# Designing a minibinder against a bacterial integron gene cassette protein

The binder covers a mostly helical surface of the integron gene cassette protein. One side offers arginines, a glutamate, cysteines and a phenylalanine. The other runs from a short loop into a helix that mixes leucines with polar and charged residues.

Target sequence: MKKINTKIELNYEDKKRLLEYEIRMFRQTCEEFCGFSSKSQFEKNLLIESLAIHSRVLIDFFYGEKKKGGLYMNDLHAQDFMPDGVEWKKERSSQPQLFVDIKDKADKQLAHLSAWRAEFQRNGQNGWSANKILLEMEKVIQKFDRIFDIQNS

Starting binder, 88 residues: MKKFLVKIKKSEEKKLLKGNDTADNSLLIVAIEHYGDLSYVLFNTPSLESVKEFLKKNGVKYIKIEELDPSLGLTEAIKLIKEEVKKE

In silico complex, binder last:
């Protein structure tokens, strides 16, 4: 197992593959919300957790800042995919308030046993709007794709 | 679930988006592509009736609704819409 401060270099194809996986998981999760009310409680919980996780991953990818060291130094960001001379910060739109709220909610709810989890669960899926998240995220993905051409075919 | 490409005038888009803000998760607006005064809207939804009901409820007039291949995932459907807009 590599140590926490080891820099891991990825080639272009590996970076592309990892990003394509995250985008695909995000899209498929949102698609599955179209039958949410008829799912078992276990399936509902899995979908909410998947939406929260993949939304947070993509929000950090598009709007987060690269860390120079520590546990997260090997996280990929949109800037890692930009051509020379292109600054993703200057190309992207400002972060929507929705993404700020989703990241905060995910941080309070996921991977933590806290009273916040009970409060969010009482609100059910109404606290997780897949349709709003998908539409806003696709705007950012399409902007990124125009520069990086992830969906080139 | 089924995917529909809905062609509307761009002027109708505000009503469409307002309806999306109040919709439950049973219907998704996945992407919107623009060409001139037109908006091409990708829906992921249970049925054509669901799309028409959403549009009617929100006062959105449409030019055309086309059902896409049911085997398409969202990534493939988004790509198809970009190609369709290029033909205009």
């Amino acid at each position: 197992m590599k140590k926490i401060n080891t820099k891991i270099e990825l080639n272009y194809e590996d970076k592309k593959r990892l990003l394509e996986y995250e985008i695909r998981m995000f899209r498929q999760t949102c698609e599955e919300f179209c039958g949410f009310s008829s799912k078992s409680q276990f399936e509902k919980n899995l979908l909410i957790e998947s939406l929260a996780i993949h939304s947070r991953v993509l929000i950090d990818f598009f709007y987060g800042e690269k860390k120079k060291g520590g546990l997260y130094m090997n996280d990929l960001h949109a800037q890692d995919f930009m051509p020379d001379g292109v600054e993703w910060k200057k190309e992207r739109s400002s972060q929507p308030q929705l993404f700020v709220d989703i990241k905060d909610k995910a941080d309070k709810q996921l991977a933590h046993l806290s009273a916040w989890r009970a409060e969010f669960q009482r609100n059910g899926q109404n606290g997780w709007s897949a349709n709003k998240i998908l539409l806003e995220m696709e705007k950012v993905i399409q902007k990124f794709d125009r520069i990086f051409d992830i969906q080139n075919s | 679930m089924k995917k529909f490409l809905v062609k509307i005038k761009k002027s109708e888009e505000k009503k469409l988006l307002k309806g999306n803000d109040t919709a439950d998760n049973s219907l998704l607006i996945v992407a919107i592509e623009h060409y001139g005064d037109l908006s091409y809207v990708l829906f992921n939804t249970p049925s054509l009736e669901s799309v028409k009901e959403f549009l009617k409820k929100n006062g959105v007039k449409y030019i055309k609704i086309e059902e896409l291949d049911p085997s398409l995932g969202l990534t493939e459907a988004i790509k198809l819409i970009k190609e369709e807009v290029k033909k205009e």

All structures, and all changes in binding, are computational predictions rather than laboratory measurements. Each variant is made from the best design so far, called the parent sequence, and compared with it. Edited positions always belong to the binder.

## 1. L17->F and V30->Q

With L17->F and V30->Q, the modelled interface deteriorates. In the parent sequence, L17 grazes target L135, while V30, in the second strand, packs against target L134. The variant has no reliably predicted placement. Glutamine may be too polar a partner for leucine, but the bulkier phenylalanine could also be responsible.

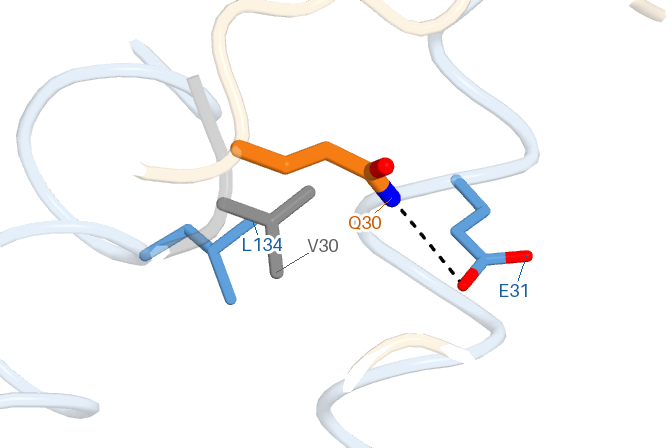
V30->Q near target E31 and L134, with the old side chain gray, the new one orange and target residues blue. These views use one predicted model apiece and draw its polar contacts as dashes; the text goes by what most predictions agree on, which may be fewer bonds.

## 2. N25->Y and K79->A

N25->Y with K79->A leaves predicted binding about the same. The binder's loop residue N25 packs against target F33 and hydrogen-bonds to the backbone of target W128, A130 and N131. Tyrosine keeps the F33 contact and the W128 bond and reaches target F36, so aromatic packing may offset the missing bonds. Binder A23 loses its backbone bond to N131, and neither residue at position 79 steadily touches the target.

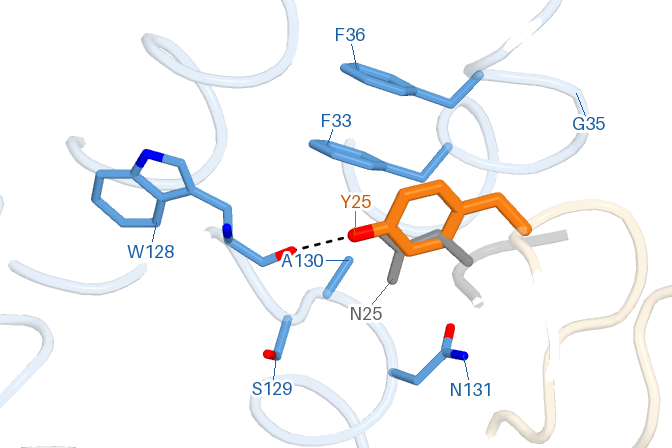
N25->Y with target F33, F36 and the stretch from W128 to N131.

## 3. S26->L and V30->W

The variant carrying S26->L and V30->W is predicted to bind more weakly. Loop residue S26 only brushes target C34, and V30 rests on target L134. With both enlarged, the binder's position becomes uncertain. Tryptophan is hydrophobic like valine, but may be too large here; the leucine's share is unknown.

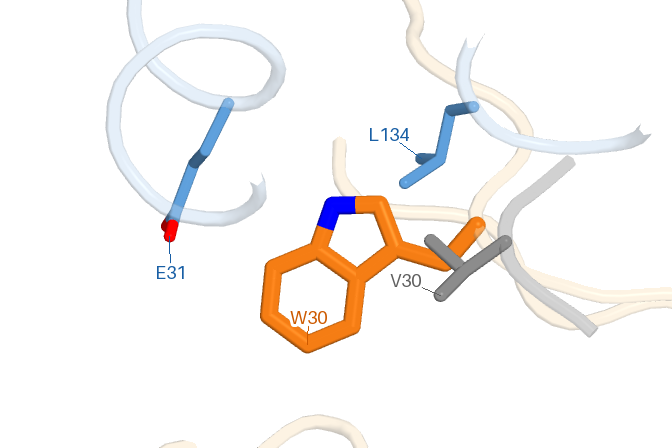
V30->W beside target E31 and L134.

## 4. L74->M and T75->Q

L74->M and T75->Q, both in the third helix, bring a predicted gain. L74 packs against target R27 and E31, and methionine retains the R27 contact. T75 hydrogen-bonds to R27, whereas the longer glutamine bonds to target Q142 and D145.

Elsewhere, binder V30 gains packing against target E138 and binder I78 against Q142, while binder L28 exchanges target C34 for E31. Binder K3 loses its salt bridge to E31, and binder A23 its backbone bond to target N131. Neither edit can take sole credit, and both enter the parent sequence.

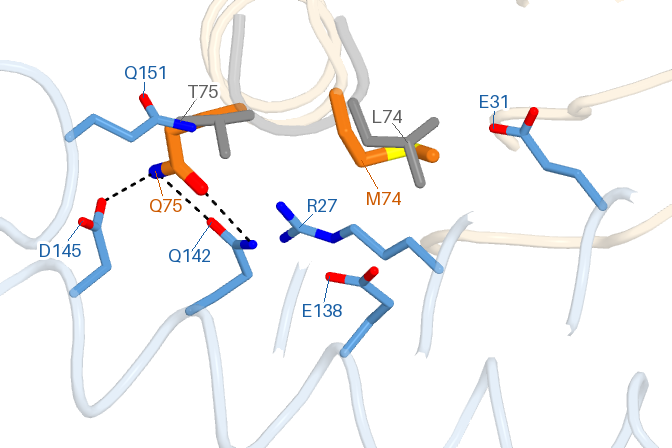
L74->M and T75->Q near target R27, E31, Q142 and D145, with the old binder laid onto the new pose.

## 5. I29->Y and K82->P

Combining I29->Y with K82->P causes a large predicted loss. I29 lightly touches target L134 and L135, and K82 has no steady target contact in this parent sequence. No dependable complex emerges. Proline, lacking a backbone NH, may disrupt the third helix, or tyrosine may crowd the second strand.

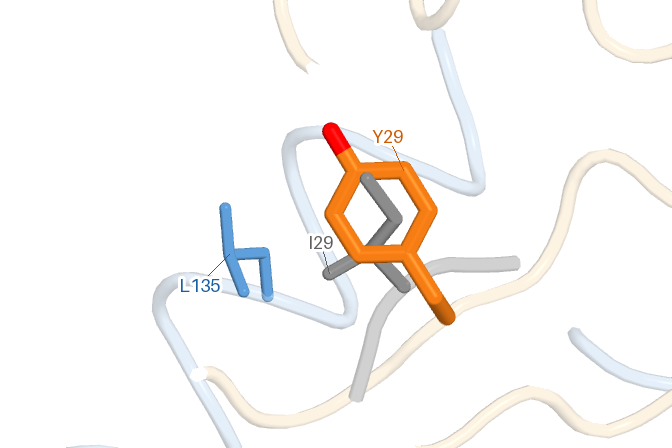
I29->Y next to target L135.

## 6. M1->S and L28->H

M1->S with L28->H is predicted to impair binding. M1 packs against target E31 and C34, which the short serine hardly reaches. L28, in the second strand, lies against target C30, E31, N131 and L134. Histidine keeps the last two, adds target A130 and hydrogen-bonds to the C30 backbone, while binder N20 loses its bond to N131. The new hydrogen bond apparently cannot repay the lost contacts.

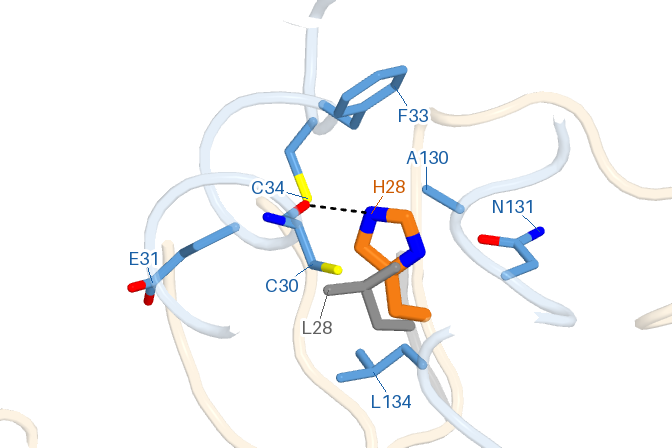
L28->H among target C30, E31, A130, N131 and L134.

## 7. A23->E

With A23->E alone, the binder is far less likely to bind, by the model. The loop alanine just skims target N131, and the glutamate variant cannot be placed with confidence. So faint a contact does not explain the loss, though the loop may lack room for a long, charged side chain.

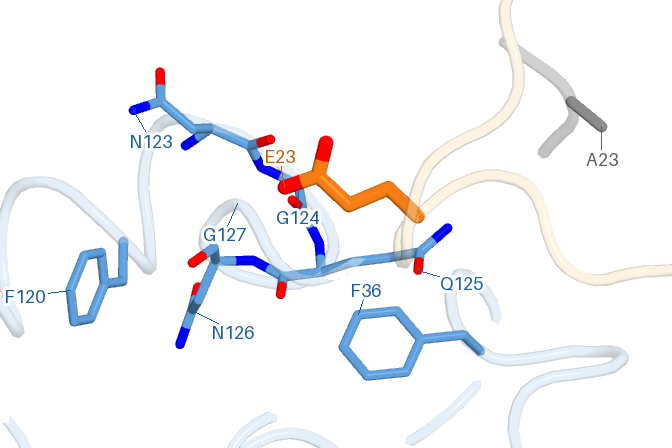
A23->E near target F36, F120 and N123 to G127, with the variant laid onto the earlier design's pose.

## 8. N44->H

N44->H produces a predicted loss. This third-strand asparagine hydrogen-bonds to target E31, whereas histidine only packs against it, and the binder shifts. Binder I29 gains a backbone bond to target N131, but binder N20 loses its bond there and binder V30 leaves target E138. The ring seems to unsettle an arrangement that the amide supports.

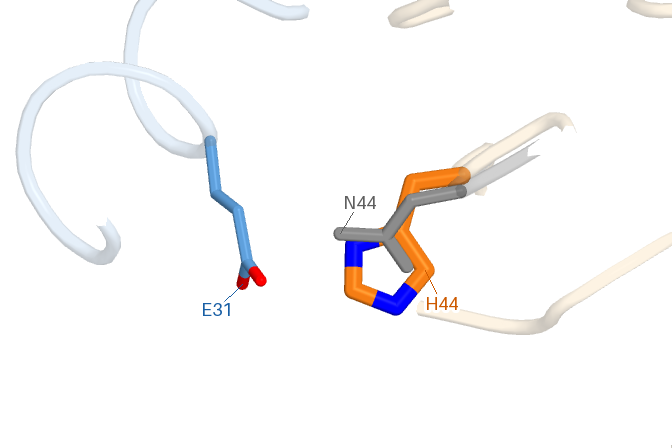
N44->H beside target E31.

## 9. D21->V and Q75->E

The modelled interface deteriorates sharply with D21->V and Q75->E, and the binding geometry becomes unclear. D21, in the first helix, packs against target K132, and Q75 hydrogen-bonds to target Q142 and D145. Valine removes a negative charge near a lysine, while glutamate introduces one near an aspartate. Either could be costly.

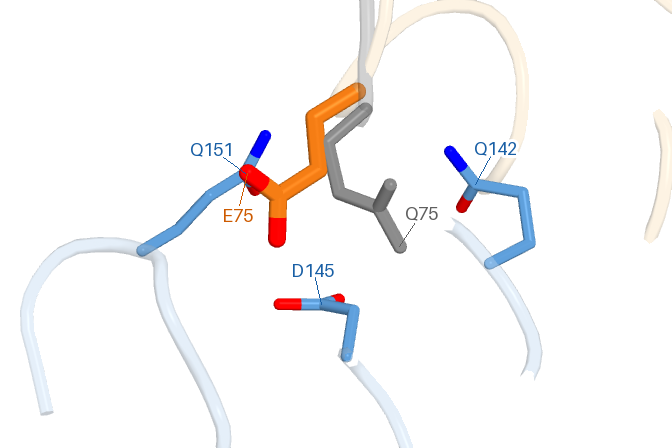
Q75->E near target Q142, D145 and Q151, with the variant laid onto the earlier design's pose.

## 10. N20->V and Q75->L

After N20->V and Q75->L, the binder is predicted to bind more weakly, with no well-defined position. The first helix's N20 hydrogen-bonds to target N131, and Q75 to target Q142 and D145. Neither hydrophobic replacement can form side-chain hydrogen bonds, which plausibly explains the result without identifying the more important site.

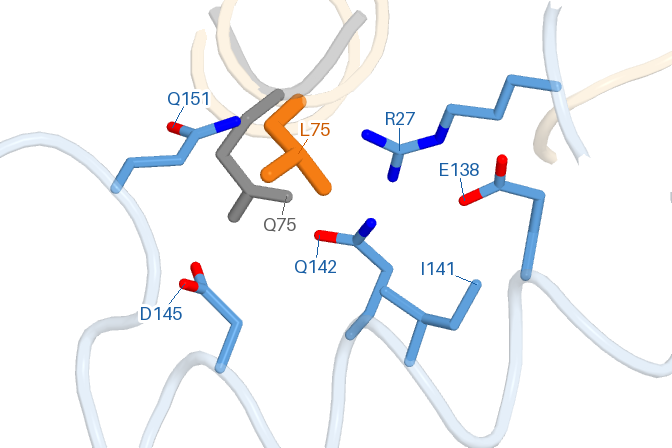
Q75->L near target R27, E138, Q142 and D145, with the variant laid onto the earlier design's pose.

## 11. M1->F and N44->R

M1->F and N44->R together are predicted to impair binding severely. M1 rests on target E31 and C34, and N44 hydrogen-bonds to E31. Arginine could in principle pair with that glutamate, yet no trustworthy arrangement results. Two bulkier residues may overcrowd the same patch.

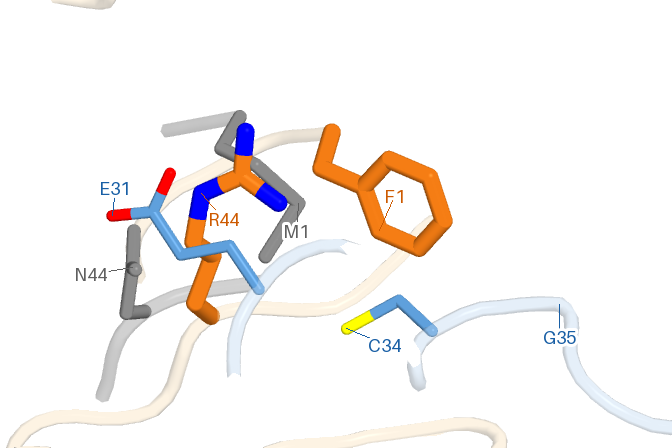
M1->F and N44->R around target E31, C34 and G35.

## 12. N20->D and L27->Q

N20->D with L27->Q makes the binder less likely to bind, by the model, and leaves its placement in doubt. Both original residues hydrogen-bond to target N131, loop residue L27 through its backbone. Aspartate lacks asparagine's side-chain donor, and glutamine might alter the loop's shape, so either could disturb this anchor.

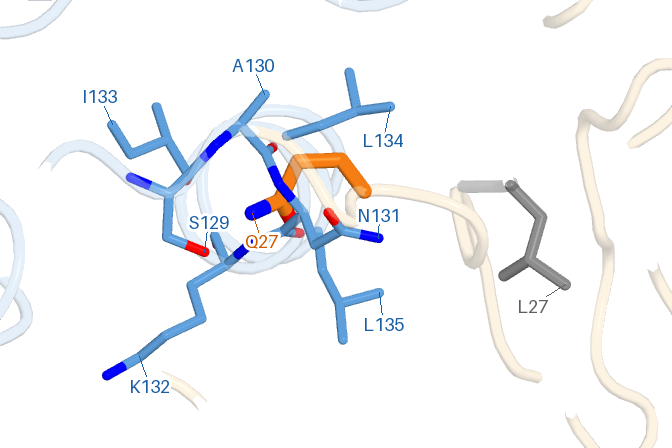
L27->Q beside target S129 to L135, with the variant laid onto the earlier design's pose.

## 13. A31->I

With A31->I, the modelled interface improves greatly. This second-strand alanine grazes target L135, and isoleucine only grazes target Q142, so direct contact does not explain the gain. Its branched side chain suits a strand and may settle the binder's fold.

Binder K3 regains its salt bridge to target E31, binder L17 packs against L135, and binder N20 switches its hydrogen bond to the backbone of target N131. Binder L28 and I78 lose packing against E31 and Q142, respectively. The edit joins the parent sequence.

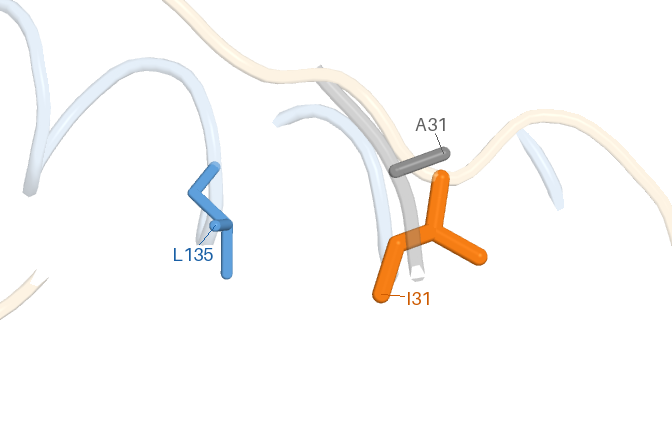
A31->I near target L135.

## 14. L17->E and Q75->T

The variant with L17->E and Q75->T is predicted to bind more tightly. In the first helix, glutamate preserves leucine's packing against target L135 and adds a salt bridge to target K139, despite the like charge of target E136 nearby. Q75 by now packs against target R24 and R27 and hydrogen-bonds to R27; threonine keeps only the R24 packing.

Binder N20 adds a bond to target N131, and binder I31 replaces I29 against L135. The salt bridge is a plausible source of the gain, though it is not tested alone. Both edits are carried forward.

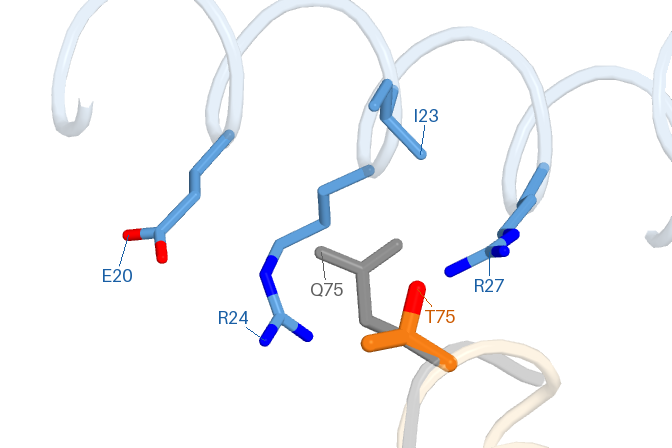
Q75->T near target E20, I23, R24 and R27.

## 15. N44->H

In this parent sequence, N44->H leaves the modelled interface essentially level. N44 now scarcely touches target E31 and C34, and histidine packs against both. Unlike in variant 8, there is no hydrogen bond to lose, which may explain the different outcome.

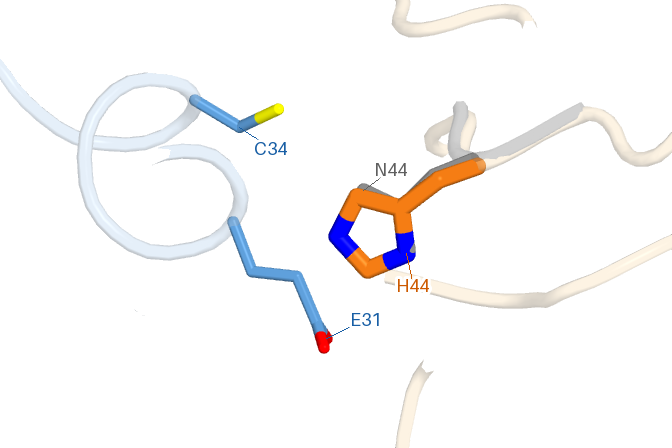
N44->H beside target E31 and C34.

## 16. D21->E and L38->Y

D21->E with L38->Y gives neither a predicted gain nor a loss. D21 makes only marginal contact with target K132, while the longer glutamate forms a salt bridge to it. Position 38, in the third strand, has no steady target contact as leucine or tyrosine. Neither edit is kept.

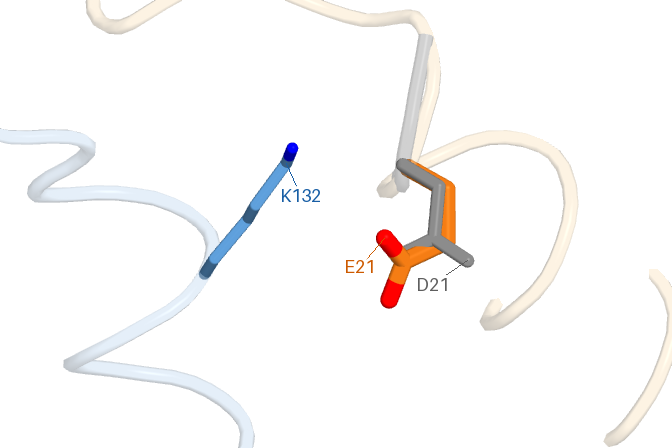
D21->E next to target K132.

## 17. A23->S and N44->H

Predicted binding hardly changes with A23->S and N44->H. Serine, like alanine, skims target N131, consistent with this loop position accepting small residues. Histidine again turns faint contact with target E31 and C34 into packing. Binder D21 and D24 gain backbone bonds to target K132 and N131, respectively, without evident benefit.

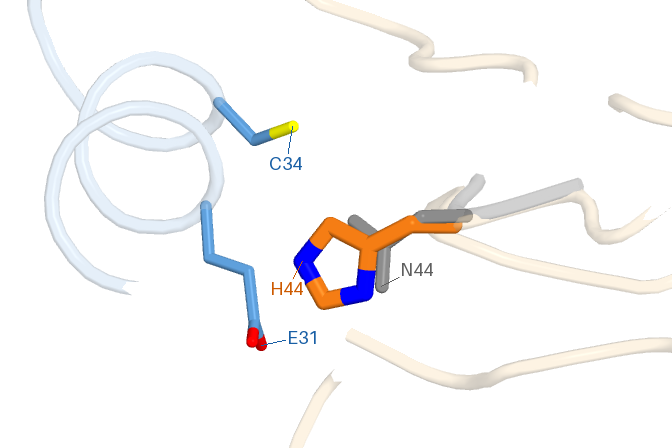
N44->H with target E31 and C34.

## 18. D21->E

On its own, D21->E is predicted to bind about as tightly as the parent sequence. The slight contact with target K132 again becomes a salt bridge. Water competes for exposed charges, which may be why this pairing adds so little.

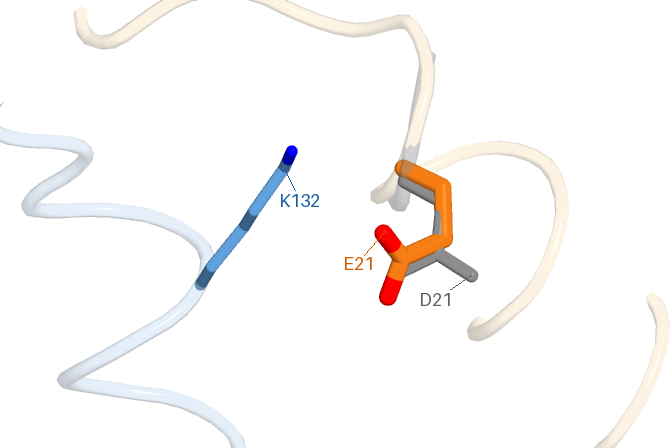
D21->E and target K132.

## What this target wants from a binder

The best design is variant 14, which is predicted to bind far more tightly than the start and has a confidently modelled interface. It carries L17->E, A31->I and L74->M, with position 75 back at threonine.

Final binder: MKKFLVKIKKSEEKKLEKGNDTADNSLLIVIIEHYGDLSYVLFNTPSLESVKEFLKKNGVKYIKIEELDPSLGMTEAIKLIKEEVKKE

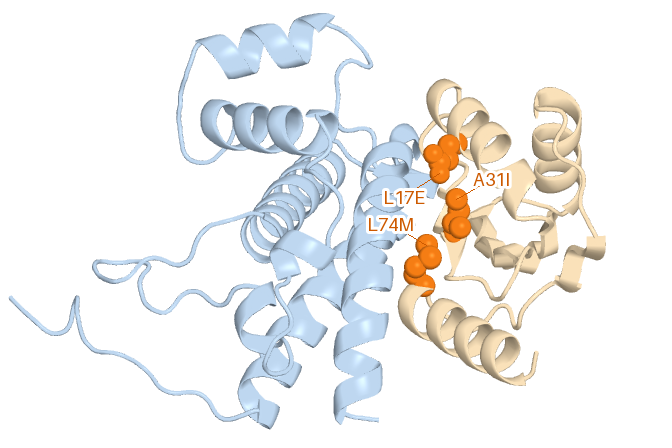
The final complex, with the target pale blue, the binder pale orange and side chains that differ from the start as orange spheres.

The predictions favor a hydrophobic center of moderate-sized side chains: binder L28 and V30 against target L134, and binder I31 beside target L135. The isoleucine is the only gain traced to a single edit. Next to this center, they favor hydrogen-bonding amides, with binder N20 at target N131 and binder N25 along the backbone of target W128, A130 and N131, although tyrosine appears tolerated at position 25.

Binder M1 packs against target C34, M74 and I78 against target R27, and the small, polar T75 against target R24. Complementary charges surround these contacts: binder K3, E17, E33, E76 and K82 pair with target E31, K139, R146, R24 and D145, respectively. An additional salt bridge to target K132 brings no predicted advantage.

The clearest edit to avoid is glutamate at binder position 23, followed by histidine at 44 when it replaces a hydrogen bond. More tentatively, because these edits come in pairs, the predictions disfavor polar or bulky replacements in the second strand, replacing N20 or M1, arginine at 44, glutamate or leucine at 75, and proline in the third helix.